The target is a DUF4280 domain-containing protein from Streptomycetaceae. The site considered here is a short stretch of strand and the loops around it.

Target sequence: MPLVLAEGAIMQCSHGGQCKLAPGNTAVTVSGKGVLTIGAEAPFTFGSAAAPVPGMIAPCTAMTPGGTPQPCTTTPALPDGLATKLVVGGKPVLLATAHGATASGTGVGTWQITDPGQTFLEAI

The binder is a nanobody (VHH) of 116 residues, starting from this sequence: QLQLVESGGGLVQAGGSMRLSCAASGSTSGYARGWHRQAPGKQRELVAAIIGPVTIVDDSVKGRFTISRDNTKNTVYLQMNSLKVEDTAVYYCARSRRITDEPDYWGQGTQVTVSS

Folding the sequences together gives this model.
Amino acid sequence: MPLVLAEGAIMQCSHGGQCKLAPGNTAVTVSGKGVLTIGAEAPFTFGSAAAPVPGMIAPCTAMTPGGTPQPCTTTPALPDGLATKLVVGGKPVLLATAHGATASGTGVGTWQITDPGQTFLEAI
Amino acid sequence: QLQLVESGGGLVQAGGSMRLSCAASGSTSGYARGWHRQAPGKQRELVAAIIGPVTIVDDSVKGRFTISRDNTKNTVYLQMNSLKVEDTAVYYCARSRRITDEPDYWGQGTQVTVSS
Repeated sequence: MPLVLAEGAIMQCSHGGQCKLAPGNTAVTVSGKGVLTIGAEAPFTFGSAAAPVPGMIAPCTAMTPGGTPQPCTTTPALPDGLATKLVVGGKPVLLATAHGATASGTGVGTWQITDPGQTFLEAI
Repeated sequence: QLQLVESGGGLVQAGGSMRLSCAASGSTSGYARGWHRQAPGKQRELVAAIIGPVTIVDDSVKGRFTISRDNTKNTVYLQMNSLKVEDTAVYYCARSRRITDEPDYWGQGTQVTVSS
């Protein structure tokens, strides 16, 4: 069973962008961190070096053909990244398997989870 | 055989605080521990549960109630703050294999009465 995402989970785009996701829903916590539900991953726009965003760990390097920064914006997680047996605040919980598409100045890219933010709670 | 013993209930004014305790007399390792409540004429409902580092609270008490444990005393606590009249119920502690499973052991219950 995949791990549940909690506040502080790291999402990465295919252009090297990395950001921590927040806030979690504290109706369910793991070591004091609220779990993340659908909507925490999208819509989300990564930061660039010139325009960082809250929680940025690494900039997205995507640019238009003219060289203007246009970092990735996410679309919602595909269904295999959502829990079917764990719903919090009326929303499915996100799993470590969450992934989807991005749009940026370079066209279509991807996003994925590189750190679920906790190591105890699993779900299907 | 496992015994669960609640303590700490009683009468409290609205806006007040109270802490319930549930001591277990046998192994609870690997099990969820929880608090349920039953108001007059209503079904028993899950209020909060804990297993390992994971806690769950019902939305109606989120931000007001906190579940915790002391493994050295094999005791689970329910800290209840900002109490409302609708929190009036008999509170039961319970053990289950998983938070979503029907409990296999229950305490005797402790009355909590919140007066306006």

On the target, the strand comprises Val28, Thr29 and Val30, and the nearby loop residues include Ala27, Ser31, Leu86, Phe120 and Leu121. Numbering runs sequentially along each chain and follows no antibody scheme. Each trial mutates the best binder so far, called the reference. Every structure and outcome described here is computed, not measured.

## Trial 1: Gly52Ala/Val54Thr/Ile56Leu

The Gly52Ala/Val54Thr/Ile56Leu variant is predicted to bind more weakly than the starting design. These mutations in CDR2, the binder's second complementarity-determining region, restrict a flexible position, add a hydroxyl and move a side-chain branch. Neither design can be placed reliably on the target, so contacts cannot explain the loss.

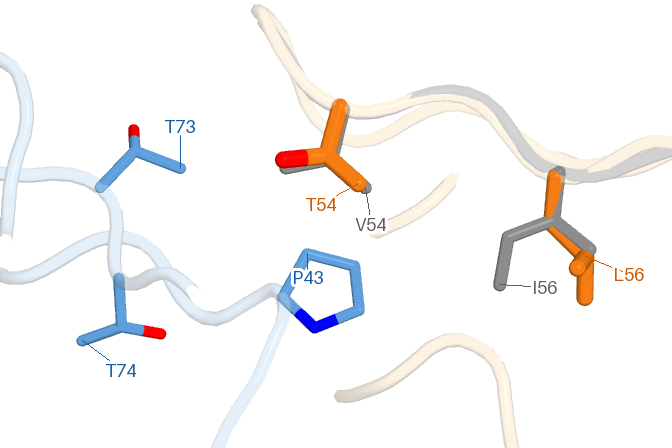
Val54Thr/Ile56Leu near target Pro43, Thr73 and Thr74, with the old binder overlaid on the new pose, old side chains gray, new ones orange and target residues blue. The close-ups each come from a single predicted structure, whose polar contacts are dashed; some don't hold up in repeat predictions, and the text doesn't count them.

## Trial 2: Val57Tyr

Following Val57Tyr, the binder is expected to hold the target more weakly. A compact aliphatic side chain becomes a large aromatic one, and the binding geometry remains uncertain.

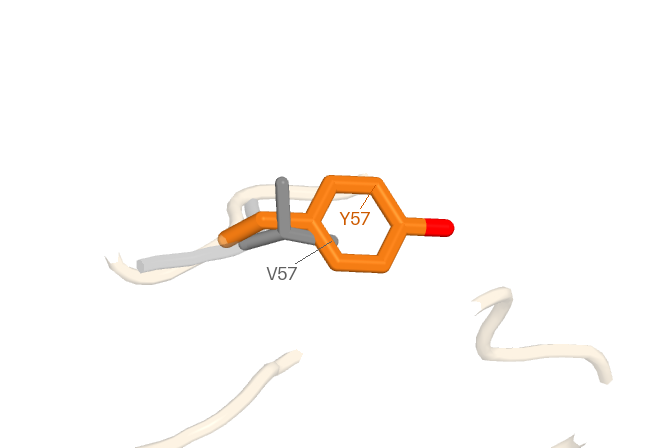
Val57Tyr, with the old binder overlaid on the new pose and no target residue near enough to draw.

## Trial 3: Ile51Val/Pro53Ile/Val57Leu

The Ile51Val/Pro53Ile/Val57Leu variant is one to drop, with worse predicted binding. All three positions stay nonpolar while changing shape, and no dependable interface emerges.

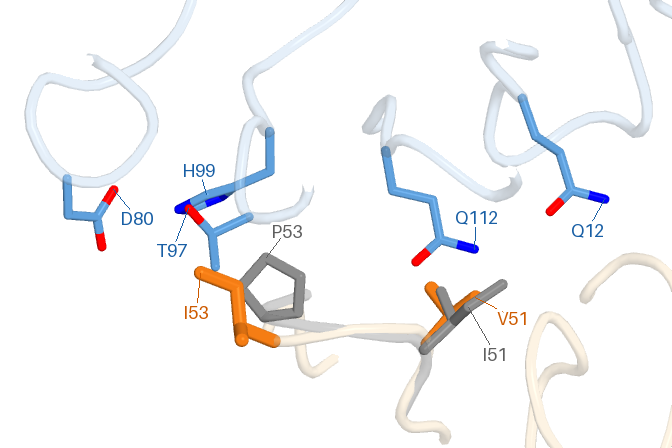
Pro53Ile/Ile51Val near target Gln12, Asp80, Thr97, His99 and Gln112, with the old binder overlaid on the new pose.

## Trial 4: Gly52Pro/Thr55Tyr/Ile56Leu

As modelled, Gly52Pro/Thr55Tyr/Ile56Leu makes the binder less sticky toward the target. Proline stiffens the backbone and tyrosine adds bulk, but the placement is still unresolved and no single mutation can be blamed.

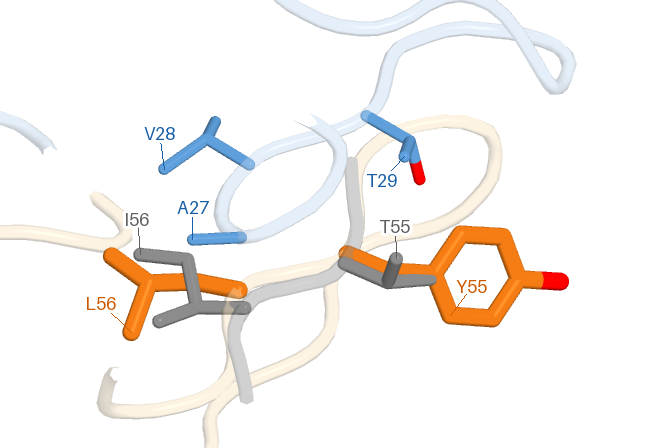
Thr55Tyr/Ile56Leu beside target Ala27, Val28 and Thr29.

## Trial 5: Ile51Tyr/Pro53Ser/Ile56Leu

The prediction flags Ile51Tyr/Pro53Ser/Ile56Leu for a loss of affinity. CDR2 becomes more polar, with no trustworthy contacts to interpret. The starting design remains the reference.

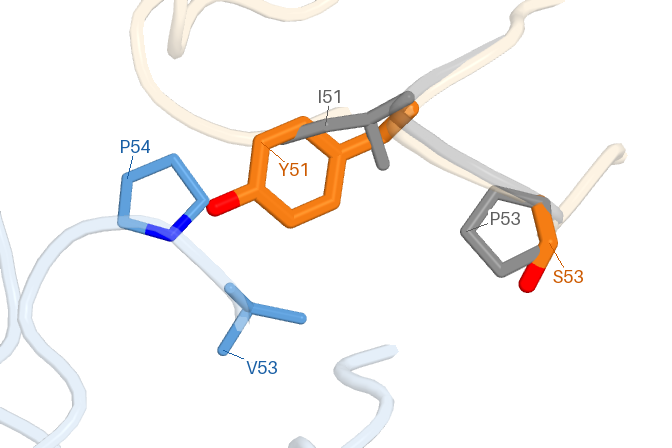
Pro53Ser/Ile51Tyr near target Val53 and Pro54, with the old binder overlaid on the new pose.

## Trial 6: Thr55Ile

The Thr55Ile variant is expected to bind more strongly and becomes the reference. The binder now has a well-defined position, with the backbone of Ile55 hydrogen-bonded to that of target Thr29. On either side, binder Pro53 and Val57 make backbone hydrogen bonds to target Ser31 and Ala27, respectively, a pattern resembling paired strands.

Threonine and isoleucine both branch at the beta carbon, which suits an extended backbone. The gain may therefore come from exchanging a hydroxyl for a nonpolar group, although the backbone contact does not itself explain that preference.

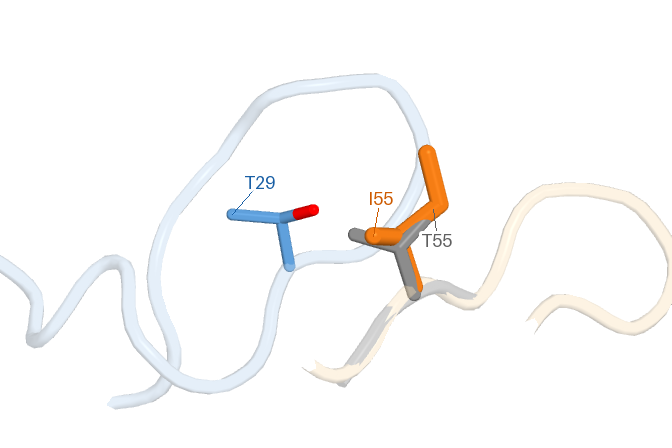
Thr55Ile beside target Thr29.

## Trial 7: Pro53Ser

Following Pro53Ser, predicted binding is far weaker. Besides its backbone hydrogen bond, binder Pro53 rests against target Val30, Ser31 and Phe120. Serine offers neither the nonpolar ring nor its backbone restraint, which may be why the variant has no clear binding mode.

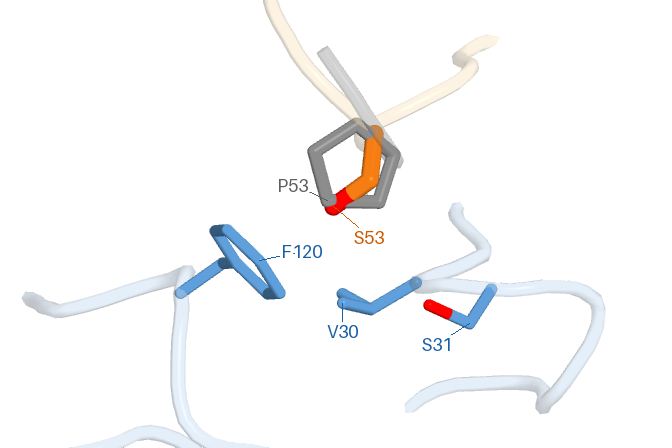
Pro53Ser overlaid on the reference pose, with target Val30, Ser31 and Phe120.

## Trial 8: Val57Tyr

The Val57Tyr variant, now made alongside Ile55, is set aside for worse computed binding. Binder Val57 both lies against target Ala27 and bonds to its backbone, whereas the tyrosine variant is placed only uncertainly. The ring may be too bulky where the chains run so close.

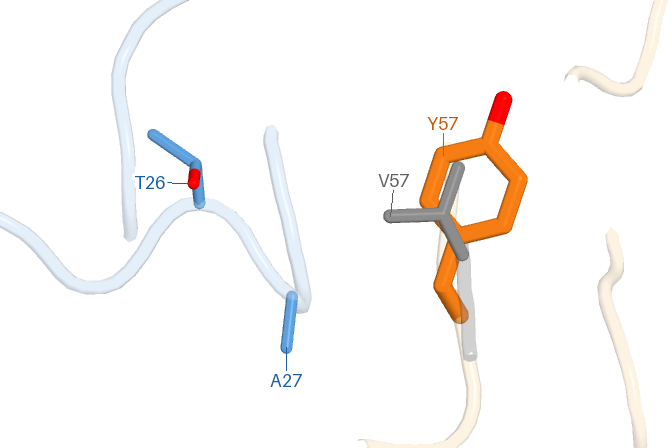
Val57Tyr beside target Thr26 and Ala27.

## Trial 9: Pro53Gly

In the prediction, Pro53Gly leaves the binder far less sticky. Glycine has no side chain to cover target Val30 and Phe120, and it frees the backbone. Either effect could account for the loss of a defined interface.

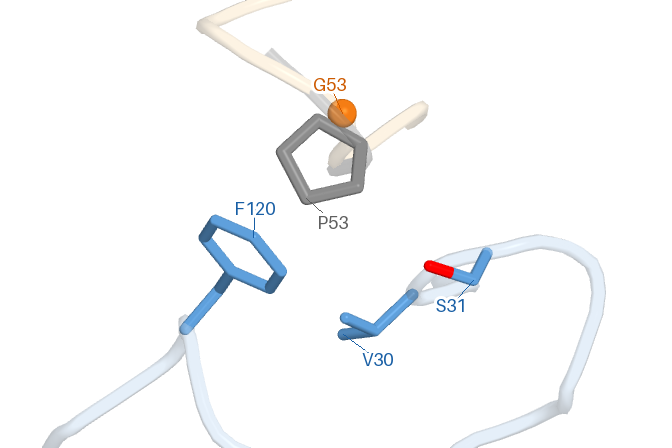
Pro53Gly overlaid on the reference pose, with target Val30, Ser31 and Phe120.

## Trial 10: Pro53Tyr

Pro53Tyr is flagged for a large predicted loss of affinity. An aromatic ring could in principle stack on target Phe120, yet no reliable arrangement results. Extra surface apparently cannot replace proline's compact shape.

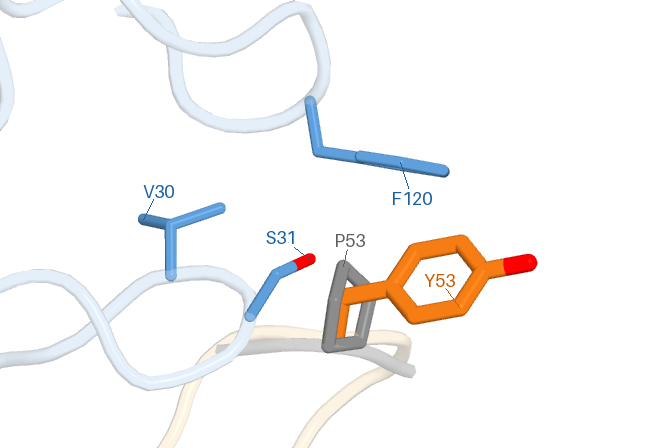
Pro53Tyr overlaid on the reference pose, with target Val30, Ser31 and Phe120.

## Trial 11: Ile55Leu

The Ile55Leu variant is predicted to bind about as well as the reference, which keeps Ile55. The backbone hydrogen bond to target Thr29 persists. Leucine is nonpolar but lacks the beta branch, suggesting that nonpolar character matters more here than exact shape.

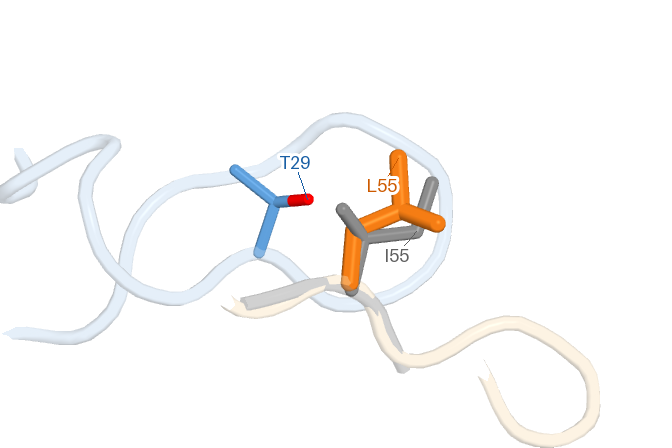
Ile55Leu beside target Thr29.

## Trial 12: Pro53Leu

After Pro53Leu, modelled binding is much weaker. Leucine is chemically suited to target Val30 and Phe120, but the binder no longer settles convincingly against them. With small, polar, aromatic and aliphatic replacements all faring badly, proline's ring geometry is the likely requirement.

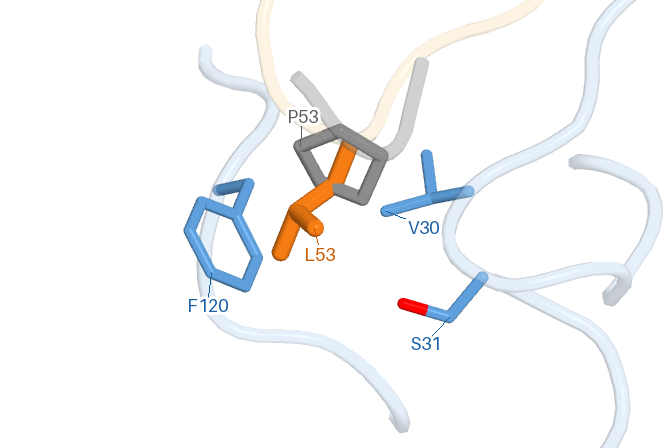
Pro53Leu overlaid on the reference pose, with target Val30, Ser31 and Phe120.

## Trial 13: Ile56Leu

The Ile56Leu variant is dropped, with far worse predicted binding. Binder Ile56 sits against target Val28, and merely moving its branch leaves the complex ill-defined. Beta branching may support both that fit and the extended backbone. This mutation may also have burdened trials 1, 4 and 5, although they do not isolate it.

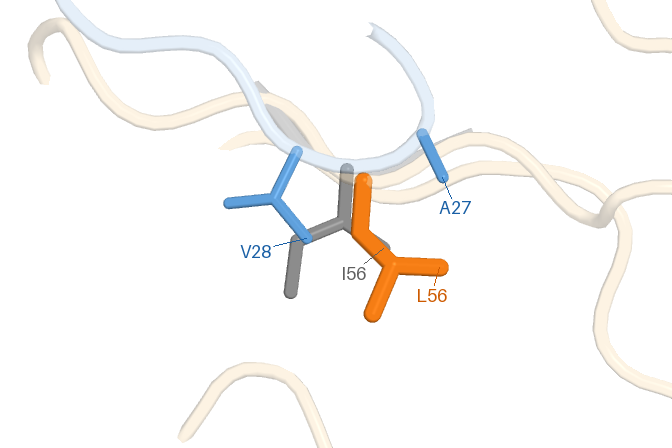
Ile56Leu beside target Ala27 and Val28.

## Trial 14: Pro53Ile/Ile56Tyr

As computed, Pro53Ile/Ile56Tyr renders the binder much less sticky. It replaces both the proline against target Val30, Ser31 and Phe120 and the isoleucine against target Val28. No credible placement remains, and the two effects cannot be separated.

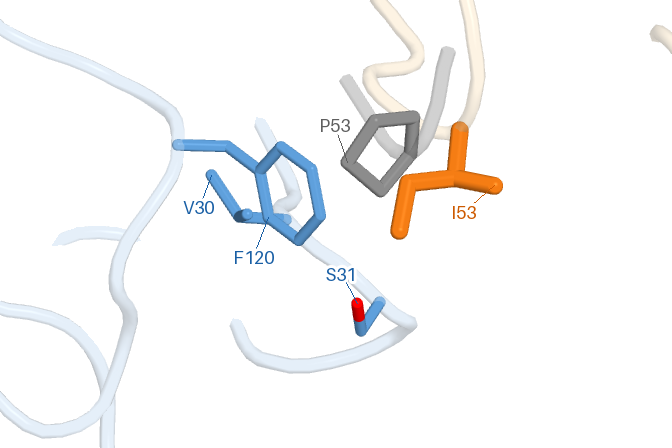
Pro53Ile overlaid on the reference pose, with target Val30, Ser31 and Phe120.

## Trial 15: Ile51Gln/Ile55Val/Thr100Gly

The prediction flags Ile51Gln/Ile55Val/Thr100Gly for a gain in affinity, and all three mutations enter the reference. Binder Gln51 grazes target Phe120, whereas Ile51 has no consistent contact. Val55 preserves the backbone hydrogen bond to target Thr29. Binder position 100, in CDR3, makes no lasting contact as either residue. These modest differences do not show which mutation is responsible.

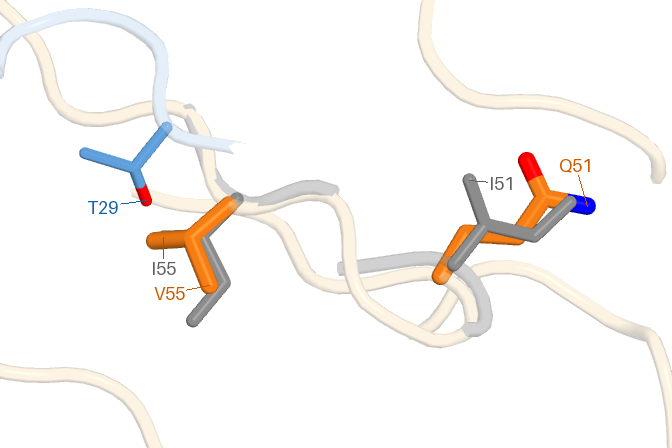
Ile55Val/Ile51Gln, shown with target Thr29.

## Trial 16: Val54Leu

The Val54Leu variant is expected to bind more strongly and takes over as the reference. Both side chains lean on target Phe120 and Leu121. With the partners unchanged, the longer leucine may simply cover this nonpolar patch better in this background.

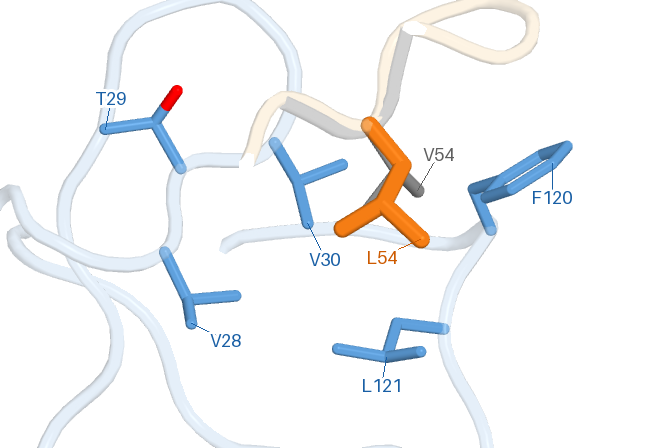
Val54Leu among target Val28, Thr29, Val30, Phe120 and Leu121.

## Trial 17: Leu54Val/Gly100Thr

Following Leu54Val/Gly100Thr, predicted binding is stronger, and both mutations are kept. Binder Val54 meets target Val30 as well as Phe120 and Leu121, Thr100 brushes target Leu86, and Gln51 now rests against target Phe120. Meanwhile, binder Val57 loses its packing against target Ala27 but retains the backbone bond. Binder Lys62 gives up a hydrogen bond to target Asn25 and contact with Thr26.

This variant differs from that of trial 15 only by Thr100, so threonine is favored over glycine when Val54 is present. Its light contact hardly explains this, though it may steady CDR3. Leu54 is never paired with Thr100, so valine cannot be called superior at position 54.

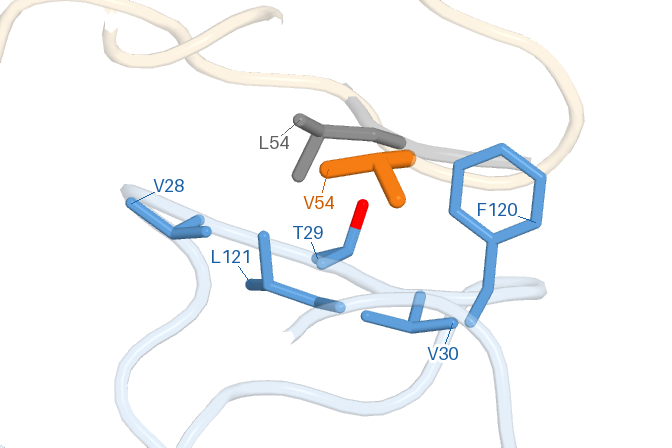
Leu54Val among target Val28, Thr29, Val30, Phe120 and Leu121.

## The design and its interface

The best design overall is that of trial 17. It differs from the start by Ile51Gln/Thr55Val and is predicted to bind far better, through a confidently modelled interface.

Final sequence: QLQLVESGGGLVQAGGSMRLSCAASGSTSGYARGWHRQAPGKQRELVAAIQGPVVIVDDSVKGRFTISRDNTKNTVYLQMNSLKVEDTAVYYCARSRRITDEPDYWGQGTQVTVSS

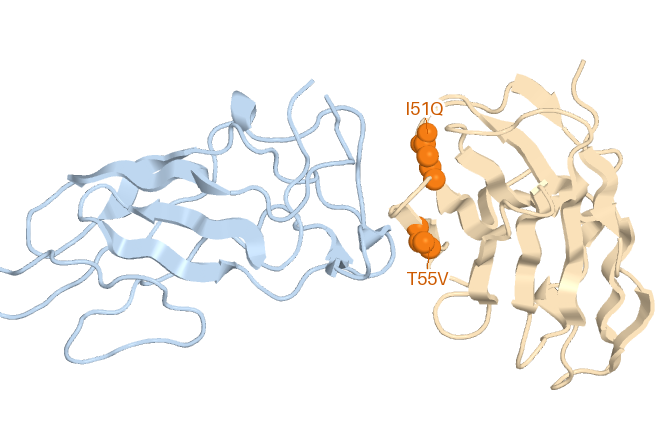
The final complex, with the target pale blue, the binder pale orange and the Ile51Gln/Thr55Val side chains as orange spheres.

The predictions favor a binder whose CDR2 runs along the target strand, with the backbones of positions 53, 55 and 57 bonded to target Ser31, Thr29 and Ala27. They favor proline at binder position 53, against target Val30 and Phe120, and isoleucine at 56, against target Val28. Binder position 54 suits valine or leucine beside target Phe120 and Leu121, position 55 suits an aliphatic side chain, and position 57 a compact valine. Binder Thr100 is preferred to glycine, while Gln51 fits beside target Phe120, although its own contribution is not isolated.

For predicted binding, the choices to avoid in the binder are replacing Pro53, changing Ile56 even to leucine, putting tyrosine at 57 and leaving a polar threonine at 55.